The target was the integral membrane protein YfiB from Raoultella terrigena.

Target sequence: MLRKYFAPALLAAVFLTGCQAPQGKFSQQQVAAMKSYGFTESNGDWSLGLSDTILFDKNDYRLRPESQQQIHSMASRLASTGITHSRLDGHTDNYGEDGYNEMLSLKRANSVADAWAEGASIPRSNLTTRGLGKKYPIASNDTAKGRAENRRVTVVISTP

Starting minibinder sequence: DDDDDDDLYERIVKKLDEFGDDSEEIFRYFFDVLSEVAKNPNASDSDLDVLIKVYERYKKPFRDNSDFKFAIAYLAKKSDKFKDLFKYFLEQ

A model of the two together, with the target as the first chain:
């Protein structure tokens, strides 16, 4: 008749972990996942630049099959930690007409966002996209290497 | 006249040759040239001949490039004067 006292010796465990999320901030698990993919932080936002040369077949706005799979895997992993919203900013080098560059960079950002939403199994409406054209270079437009660096899609993850 | 065409052709080719086999740089630079011509109200039929000559020299990076067709279609909406040139490129 002693089974009645078997269950309830529950002590509240003191939970001194560095894993708890600050209010309005990412959890340690979310940060670790973002860092593992190469995201860097600035002013509370986390960003990752994805080179157009890696993402797209030469001079195309449609993703290479390999890049689509890598985006699916990354997006799924981040979603499993609770990251379900982001912004994708498309960028170009400084060559060509501004309106076309904004349109091209938007098409490329949308291609990444579509693959991201599919991989993460989240509504596409959780993702915003911008075609920023040549407005925000990160490298010199005077060299082929710098222009290639400017041709990118940037994923930006912000706290709600 | 003809001296201006030779100068323009040689400047474009010199720049494109610096890119070697980097077909994206070749496309991006030629698109920049086309964009400047499309918005220039003083661009001439001889400029058009230079652009055709450059296209024919570098044909493969342009023909194999789906963004080239979108870029040309975009420019065609901006320039009635060079509409036939841009149609020629689209048909390649």
């Amino acid at each position: 008749m002693l089974r009645k006292y078997f269950a309830p010796a529950l002590l509240a465990a003191v939970f001194l972990t560095g894993c708890q999320a600050p209010q309005g901030k990412f959890s340690q698990q979310q940060v670790a996942a973002m860092k593992s993919y190469g995201f860097t932080e600035s002013n509370g936002d986390w960003s990752l630049g994805l080179s157009d040369t890696i993402l797209f077949d030469k001079n195309d706005y449609r993703l290479r099959p390999e890049s689509q799979q890598q985006i699916h895997s990354m997006a799924s992993r981040l979603a499993s930690t609770g990251i379900t919203h982001s912004r994708l900013d498309g960028h170009t080098d400084n060559y060509g007409e501004d309106g076309y560059n904004e349109m091209l960079s938007l098409k490329r950002a949308n291609s990444v966002a579509d693959a991201w939403a599919e991989g993460a199994s989240i509504p596409r409406s959780n993702l915003t996209t911008r075609g920023l054209g040549k407005k925000y270079p990160i490298a010199s437009n005077d060299t082929a290497k710098g222009r290639a660096e400017n041709r990118r899609v940037t994923v930006v993850i912000s706290t709600p | 006249d003809d001296d201006d065409d030779d100068d323009l052709y040689e400047r474009i080719v010199k720049k494109l040759d610096e890119f070697g086999d980097d077909s994206e740089e070749i496309f991006r630079y030629f698109f920049d040239v086309l964009s400047e011509v499309a918005k220039n109200p003083n661009a001439s039929d001889s400029d058009l001949d230079v652009l055709i000559k450059v296209y024919e020299r570098y044909k493969k990076p342009f023909r194999d490039n789906s963004d080239f067709k979108f870029a040309i279609a975009y420019l065609a909406k901006k320039s009635d004067k060079f509409k036939d040139l841009f149609k020629y490129f689209l048909e390649q």

All structures and binding effects described here were computed, and only experiments could confirm them.

## Mutant 1: positions 23 and 31

Ser23Asn with Phe31Ala came out far behind the starting design in the prediction. In that parent, binder Ser23 only grazed target Lys58 and Asn59, while Phe31, also on helix 2, lay against target Gly96 and Tyr100. The mutant could not be placed reliably on the target. Alanine cannot fill the space of an aromatic ring, which made position 31 the likelier cause, though the substitutions were not tested apart.

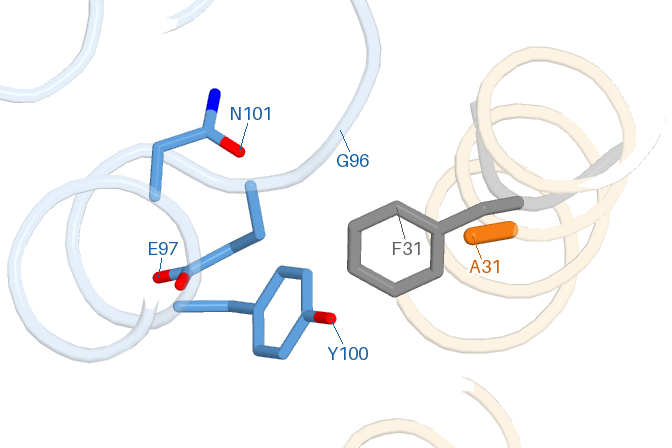
Phe31Ala near target Gly96 and Tyr100, with the old side chain gray, the new one orange and target residues blue. Each close-up shows one of several predicted models, with close polar atoms joined by dashes; the discussion ignores those that don't recur across predictions.

## Mutant 2: positions 25 and 65

The prediction put Glu25Lys with Asn65Thr far behind the parent, with no dependable binding arrangement. Binder Glu25, on helix 2, had formed salt bridges with target Arg147 and Arg151, despite the like charge of target Asp93 nearby. Lysine would probably be repelled by those arginines. The loop substitution may also have disturbed binder Asn65's contact with target Asn59.

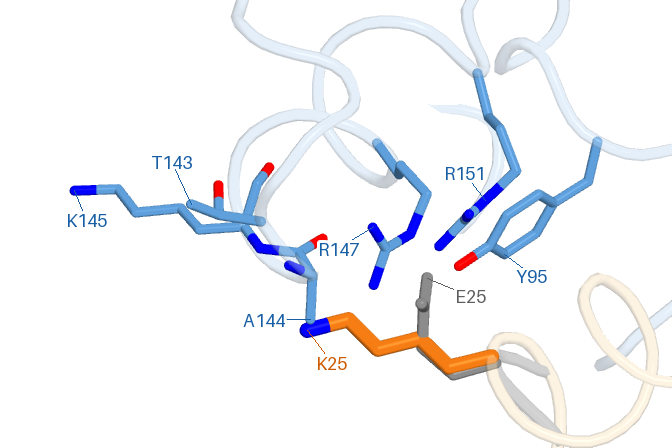
Glu25Lys, overlaid on the parent's pose, near target Ala144, Arg147 and Arg151.

## Mutant 3: positions 24 and 32

Glu24Ser and Asp32Lys together also came out far behind in the prediction, and the modelled complex was uncertain. On helix 2, binder Glu24 had lain against target Arg151 in a salt bridge, while Asp32 had touched target Tyr95 and hydrogen-bonded to the Gly96 backbone. Serine offered little surface to the arginine, and lysine reversed the charge at position 32. Either could have mattered.

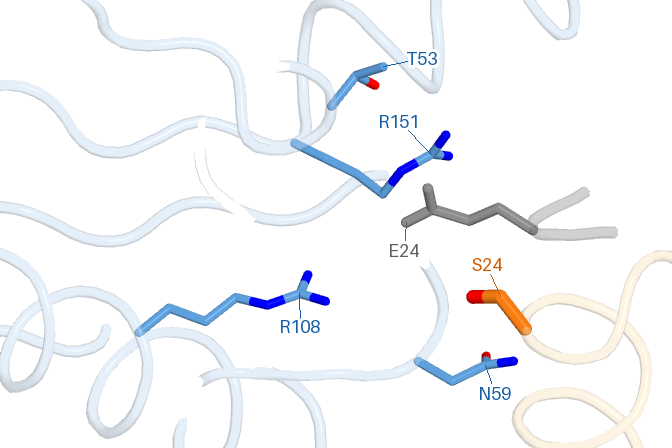
Glu24Ser among target Thr53, Asn59, Arg108 and Arg151.

## Mutant 4: positions 24 and 31

Pairing Glu24Arg with Phe31Tyr left the mutant far behind in the prediction, without a trustworthy pose. Arginine brought positive charge to where the binder had met target Arg151. Tyrosine kept the ring that had rested against target Gly96 and Tyr100, but added a hydroxyl needing room and a polar partner. Repulsion seemed the simpler explanation, although it was not isolated.

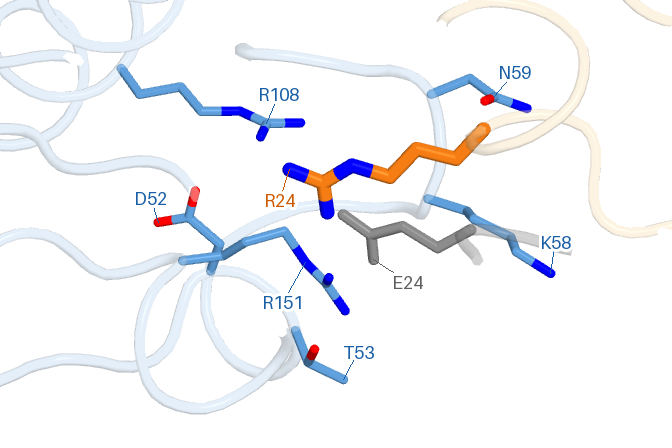
Glu24Arg near target Lys58, Arg108 and Arg151.

## Mutant 5: positions 24 and 28

The mutant carrying Glu24Asn and Arg28Gln came out far behind its parent in the prediction. Binder Arg28, on helix 2, had formed a salt bridge with target Asp93, lain along Tyr95, and hydrogen-bonded to the Tyr95 backbone and to Asn101. Glutamine can donate hydrogen bonds but is shorter and neutral, and Asn24 likewise lacked the charge that had paired with target Arg151. No reliable pose emerged to show what survived.

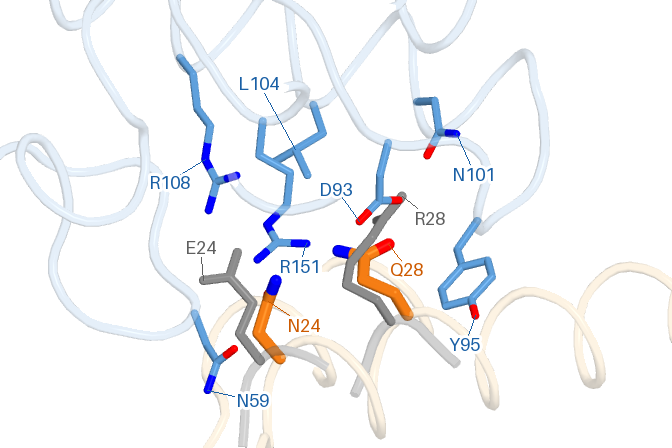
Arg28Gln and Glu24Asn near target Asp93, Tyr95, Asn101 and Arg151.

## Mutant 6: positions 25 and 66

With Glu25Ala and Ser66Thr, the design fell far behind in the prediction, and its placement became doubtful. Alanine could not make binder Glu25's salt bridges to target Arg147 and Arg151, so simply removing the charge may have been costly. However, threonine also added a branch in the binder loop, where Ser66 had hydrogen-bonded to the backbone of target Asn59.

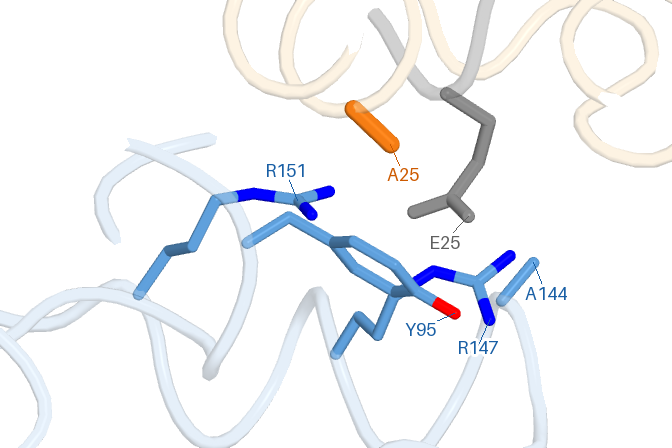
Ala25 replacing glutamate (Glu25Ala) beside target Ala144, Arg147 and Arg151.

## Mutant 7: positions 71 and 78

Ala71Val plus Lys78Glu, both on helix 4, came out far behind in the prediction and gave no convincing complex. Binder Ala71 had sat against target Tyr100, where valine might have crowded the ring and would also suit a helix less well. Binder Lys78 had only brushed target Glu97, but glutamate there could have introduced repulsion.

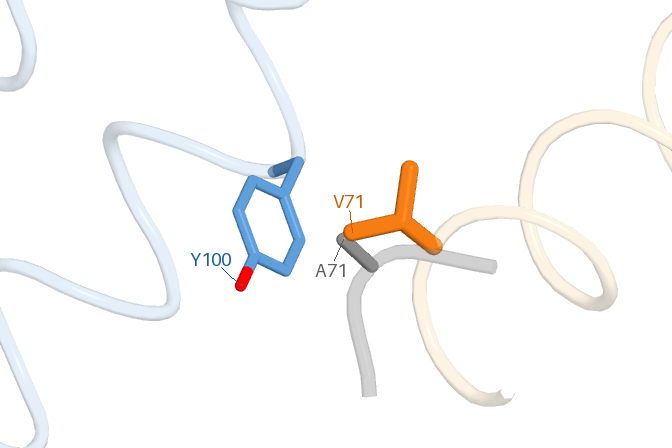
Ala71Val beside target Tyr100.

## Mutant 8: positions 28 and 66

For Arg28Leu with Ser66His, the prediction placed the mutant far behind, with its pose unresolved. Leucine could in principle cover part of target Tyr95, but could not reproduce binder Arg28's salt bridge or hydrogen bonds. Histidine meanwhile put a bulky ring where the binder's small Ser66 had approached the backbone of target Asn59.

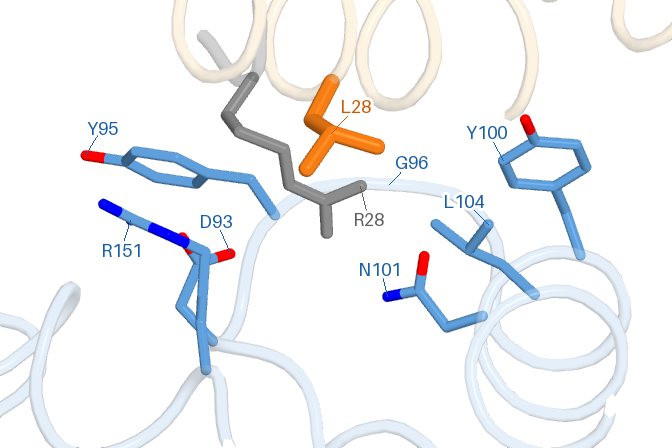
Arg28Leu among target Asp93, Tyr95 and Asn101.

## Mutant 9: positions 28 and 65

Arg28Met combined with Asn65Ile came out far behind in the prediction, again lacking a credible pose. Methionine resembles arginine's flexible stalk without its charged tip, which suggested that length alone did not satisfy the site around target Asp93. That inference remained tentative, because isoleucine also removed the binder's polar amide next to target Asn59.

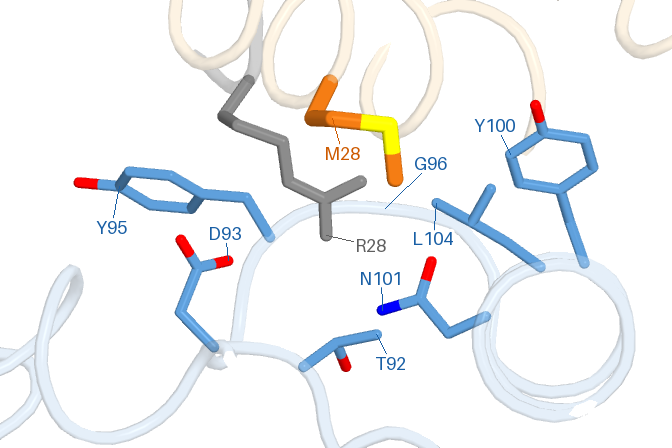
Arg28Met near target Asp93, Tyr95 and Asn101.

## Mutant 10: positions 11 and 56

Arg11Ala with Glu56Lys came out about level with the parent in the prediction. These binder positions, on helices 1 and 3, made no lasting contact with the target before or after, which probably explained why their charges could change with so little effect. The starting design remained the parent.

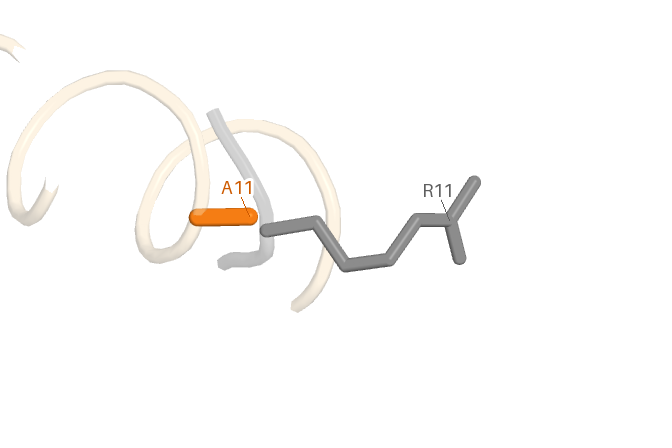
Arg11Ala, with no target residue close enough to be drawn.

## Mutant 11: positions 28 and 35

The prediction left Arg28Tyr with Ser35Arg far behind, and the mutant could not be positioned with any certainty. Tyrosine could not supply the positive charge that binder Arg28 had offered target Asp93. Farther along helix 2, Ser35 had nestled against target Gly96 and Glu97, hydrogen-bonding to the latter's backbone. Arginine may have been too large there, despite the nearby acid.

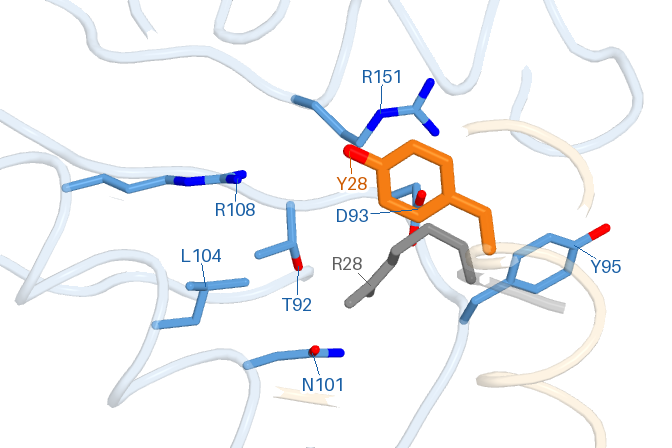
Arg28Tyr, overlaid on the parent's pose, near target Asp93, Tyr95 and Asn101.

## Mutant 12: positions 67 and 74

Asp67Gln and Tyr74Met, both on helix 4, came out far behind in the prediction, with no reliable pose. Binder Asp67 had touched target Asn59, made a backbone hydrogen bond with Tyr100 and formed a salt bridge with Arg108. Binder Tyr74 had spread across target Glu97, Gly99, Tyr100 and Met103, hydrogen-bonding to Glu97. The mutant gave up both a charge and a broad ring, and their separate costs were unknown.

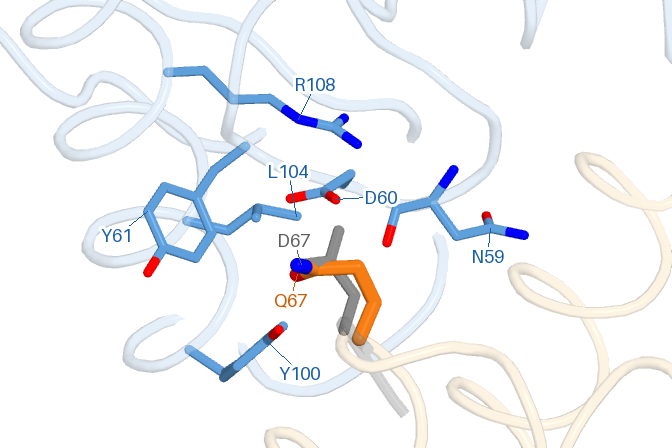
Asp67Gln, overlaid on the parent's pose, near target Asn59, Tyr100 and Arg108.

## Mutant 13: positions 32 and 67

Asp32His with Asp67Glu came out ahead in the prediction. Binder His32 kept the contact with target Tyr95 and the hydrogen bond to the Gly96 backbone, and now also rested against Gly96. Binder Glu67 retained the salt bridge to target Arg108 and hydrogen bonding to Tyr100, while reaching Leu104 and the backbone of Asp60. Both larger side chains seemed to extend the interface while preserving polar partners, so neither could take sole credit. This mutant became the parent.

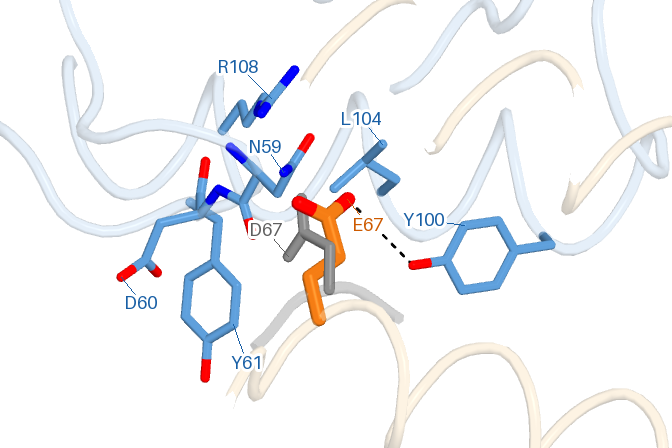
Asp67Glu among target Asn59, Asp60, Tyr100, Leu104 and Arg108.

## Mutant 14: positions 24 and 48

Glu24Ile and Leu48Ala moved the design ahead of its new parent in the prediction. In that parent, binder Glu24 had formed salt bridges with target Arg108 and Arg151 and a hydrogen bond to the Asn59 backbone. Isoleucine surrendered these but stayed against Arg151. Binder position 48, on helix 3, had no persistent target contact in either form. Elsewhere, binder Tyr74 gained a hydrogen bond to the target Tyr100 backbone, while Ser35 lost its Gly96 contact and its bond to the Glu97 backbone.

The contacts did not readily explain the gain. Isoleucine may have covered the arginine's hydrocarbon stalk without the cost of stripping water from a charge, or Ala48 may have acted through the binder's fold. Both substitutions were carried forward.

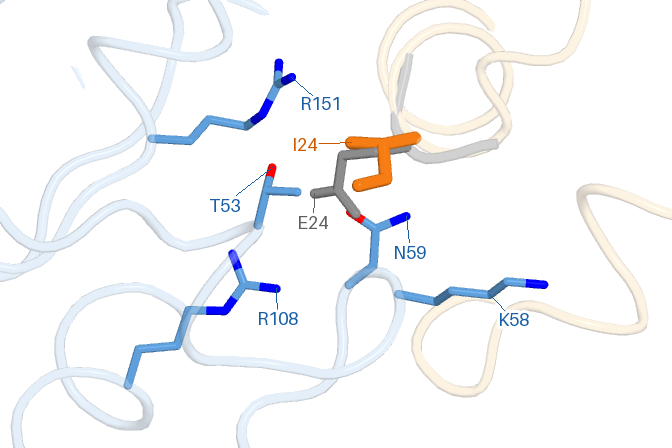
Glu24Ile near target Thr53, Asn59, Arg108 and Arg151.

## Mutant 15: positions 24 and 74

Ile24Val together with Tyr74Ile came out far behind in the prediction. Binder Val24 still met target Arg151 and also touched Lys58. Ile74, however, kept only target Met103, losing the tyrosine's hydrogen bonds and its coverage of Glu97, Gly99 and Tyr100. New contacts from binder Glu67 to target Lys107 and from binder Lys78 to target Glu97 evidently did not compensate. The missing tyrosine was the more plausible cause.

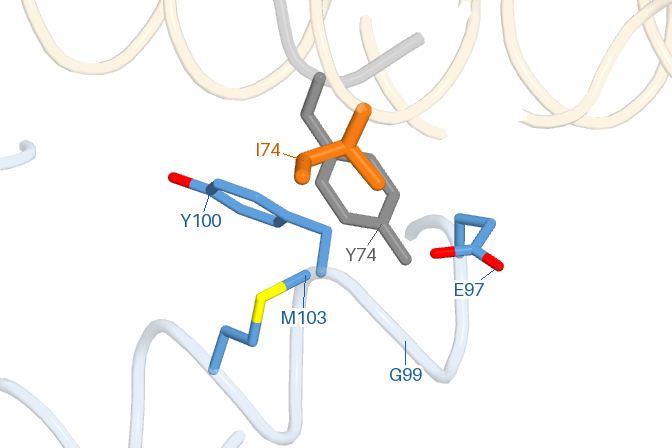
Tyr74Ile beside target Glu97, Gly99, Tyr100 and Met103.

## Mutant 16: positions 24 and 67

The prediction set Ile24Glu with Glu67Thr far behind the parent. Binder Glu24 recovered its salt bridges to target Arg108 and Arg151. Thr67 touched target Asn59 and hydrogen-bonded to its backbone, but no longer reached Tyr100 or Leu104. Among other shifts, binder Tyr74 stopped lying against target Glu97, and binder Lys15 approached the like charge of target Arg147. Shortening position 67 probably contributed, although this mutant also undid part of the previous gain.

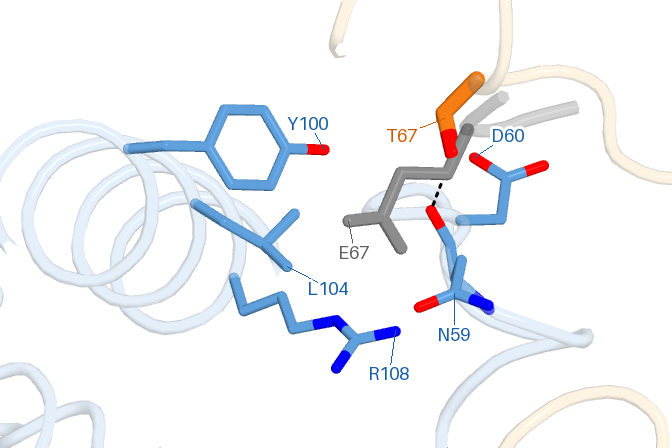
Glu67Thr near target Asn59, Tyr100 and Leu104.

## Mutant 17: positions 29 and 66

Tyr29Phe with Ser66Gly came out ahead in the prediction. On helix 2, binder Phe29 lay against target Tyr95 as tyrosine had, suggesting that the hydroxyl was dispensable. In the loop, Gly66 exchanged serine's hydrogen bond to target Asp60 for one between its own backbone and that of target Lys58. Binder Asn65 and Glu67 gained hydrogen bonds to target Asn59, and Lys78 settled against target Glu97. Glycine's flexibility may have let the loop fit more closely, though its effect was not isolated. Both substitutions entered the parent.

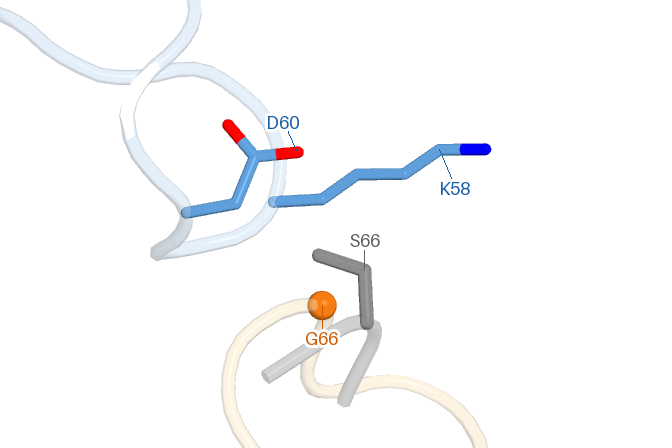
Ser66Gly beside target Lys58 and Asp60.

## Mutant 18: positions 28 and 71

Arg28Ser and Ala71Leu came out far behind that parent in the prediction. Binder Ser28 still touched target Tyr95 but lost arginine's salt bridge to Asp93 and its hydrogen bonds. Binder Leu71 met target Tyr100, as alanine had. Binder Phe31 gained contact with target Glu97, but Ile24 and Glu67 lost interactions with target Asn59, and Gly66 lost its bond to target Lys58. The missing arginine, the added bulk or both may have shifted the binder.

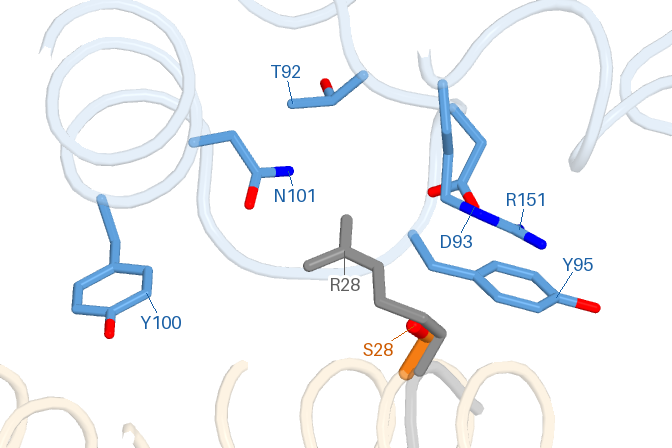
Arg28Ser near target Asp93, Tyr95 and Asn101.

## What the predictions favored

Mutant 17 was the best design and came out far ahead of the start in the prediction, with a confidently modelled interface. It carried Glu24Ile, Tyr29Phe, Asp32His, Leu48Ala, Ser66Gly and Asp67Glu.

Final sequence: DDDDDDDLYERIVKKLDEFGDDSIEIFRFFFHVLSEVAKNPNASDSDADVLIKVYERYKKPFRDNGEFKFAIAYLAKKSDKFKDLFKYFLEQ

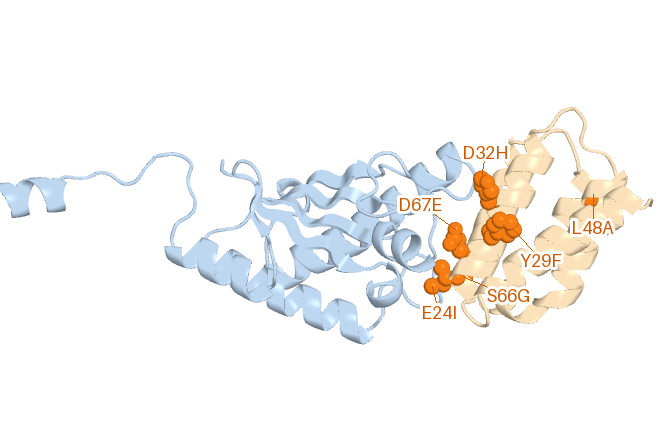
The final complex, with the target pale blue, the binder pale orange and side chains that differ from the start as orange spheres.

Because substitutions came in pairs, each positional preference remained an inference. On binder helix 2, the predictions favored complementary charges: Arg28 facing target Asp93, and Glu25 facing target Arg147 and Arg151. Position 24 did well with hydrophobic isoleucine against target Thr53, Asn59 and Arg151. Rings at binder positions 29, 31 and 32 covered target Tyr95, Gly96 and Tyr100, with small Ser35 beside Gly96.

In the binder loop, polar Asn65 and flexible Gly66 suited target Asn59 and the Lys58 backbone. On helix 4, the predictions favored a long, polar Glu67 reaching target Asn59, Tyr100 and Leu104, a small Ala71 against Tyr100, and the ring and hydroxyl of Tyr74 across Glu97, Gly99, Tyr100 and Met103. Binder Phe70 added a broad contact with target Tyr100, Met103, Leu104 and Lys107, while binder Leu75 and Lys78 met target Glu97, the lysine through a salt bridge.

The predictions argued against replacing binder Arg28, Glu25, Phe31 or Tyr74, placing positive charge beside the target's arginines, shortening position 67 to threonine, or adding bulk at positions 35, 66 and 71.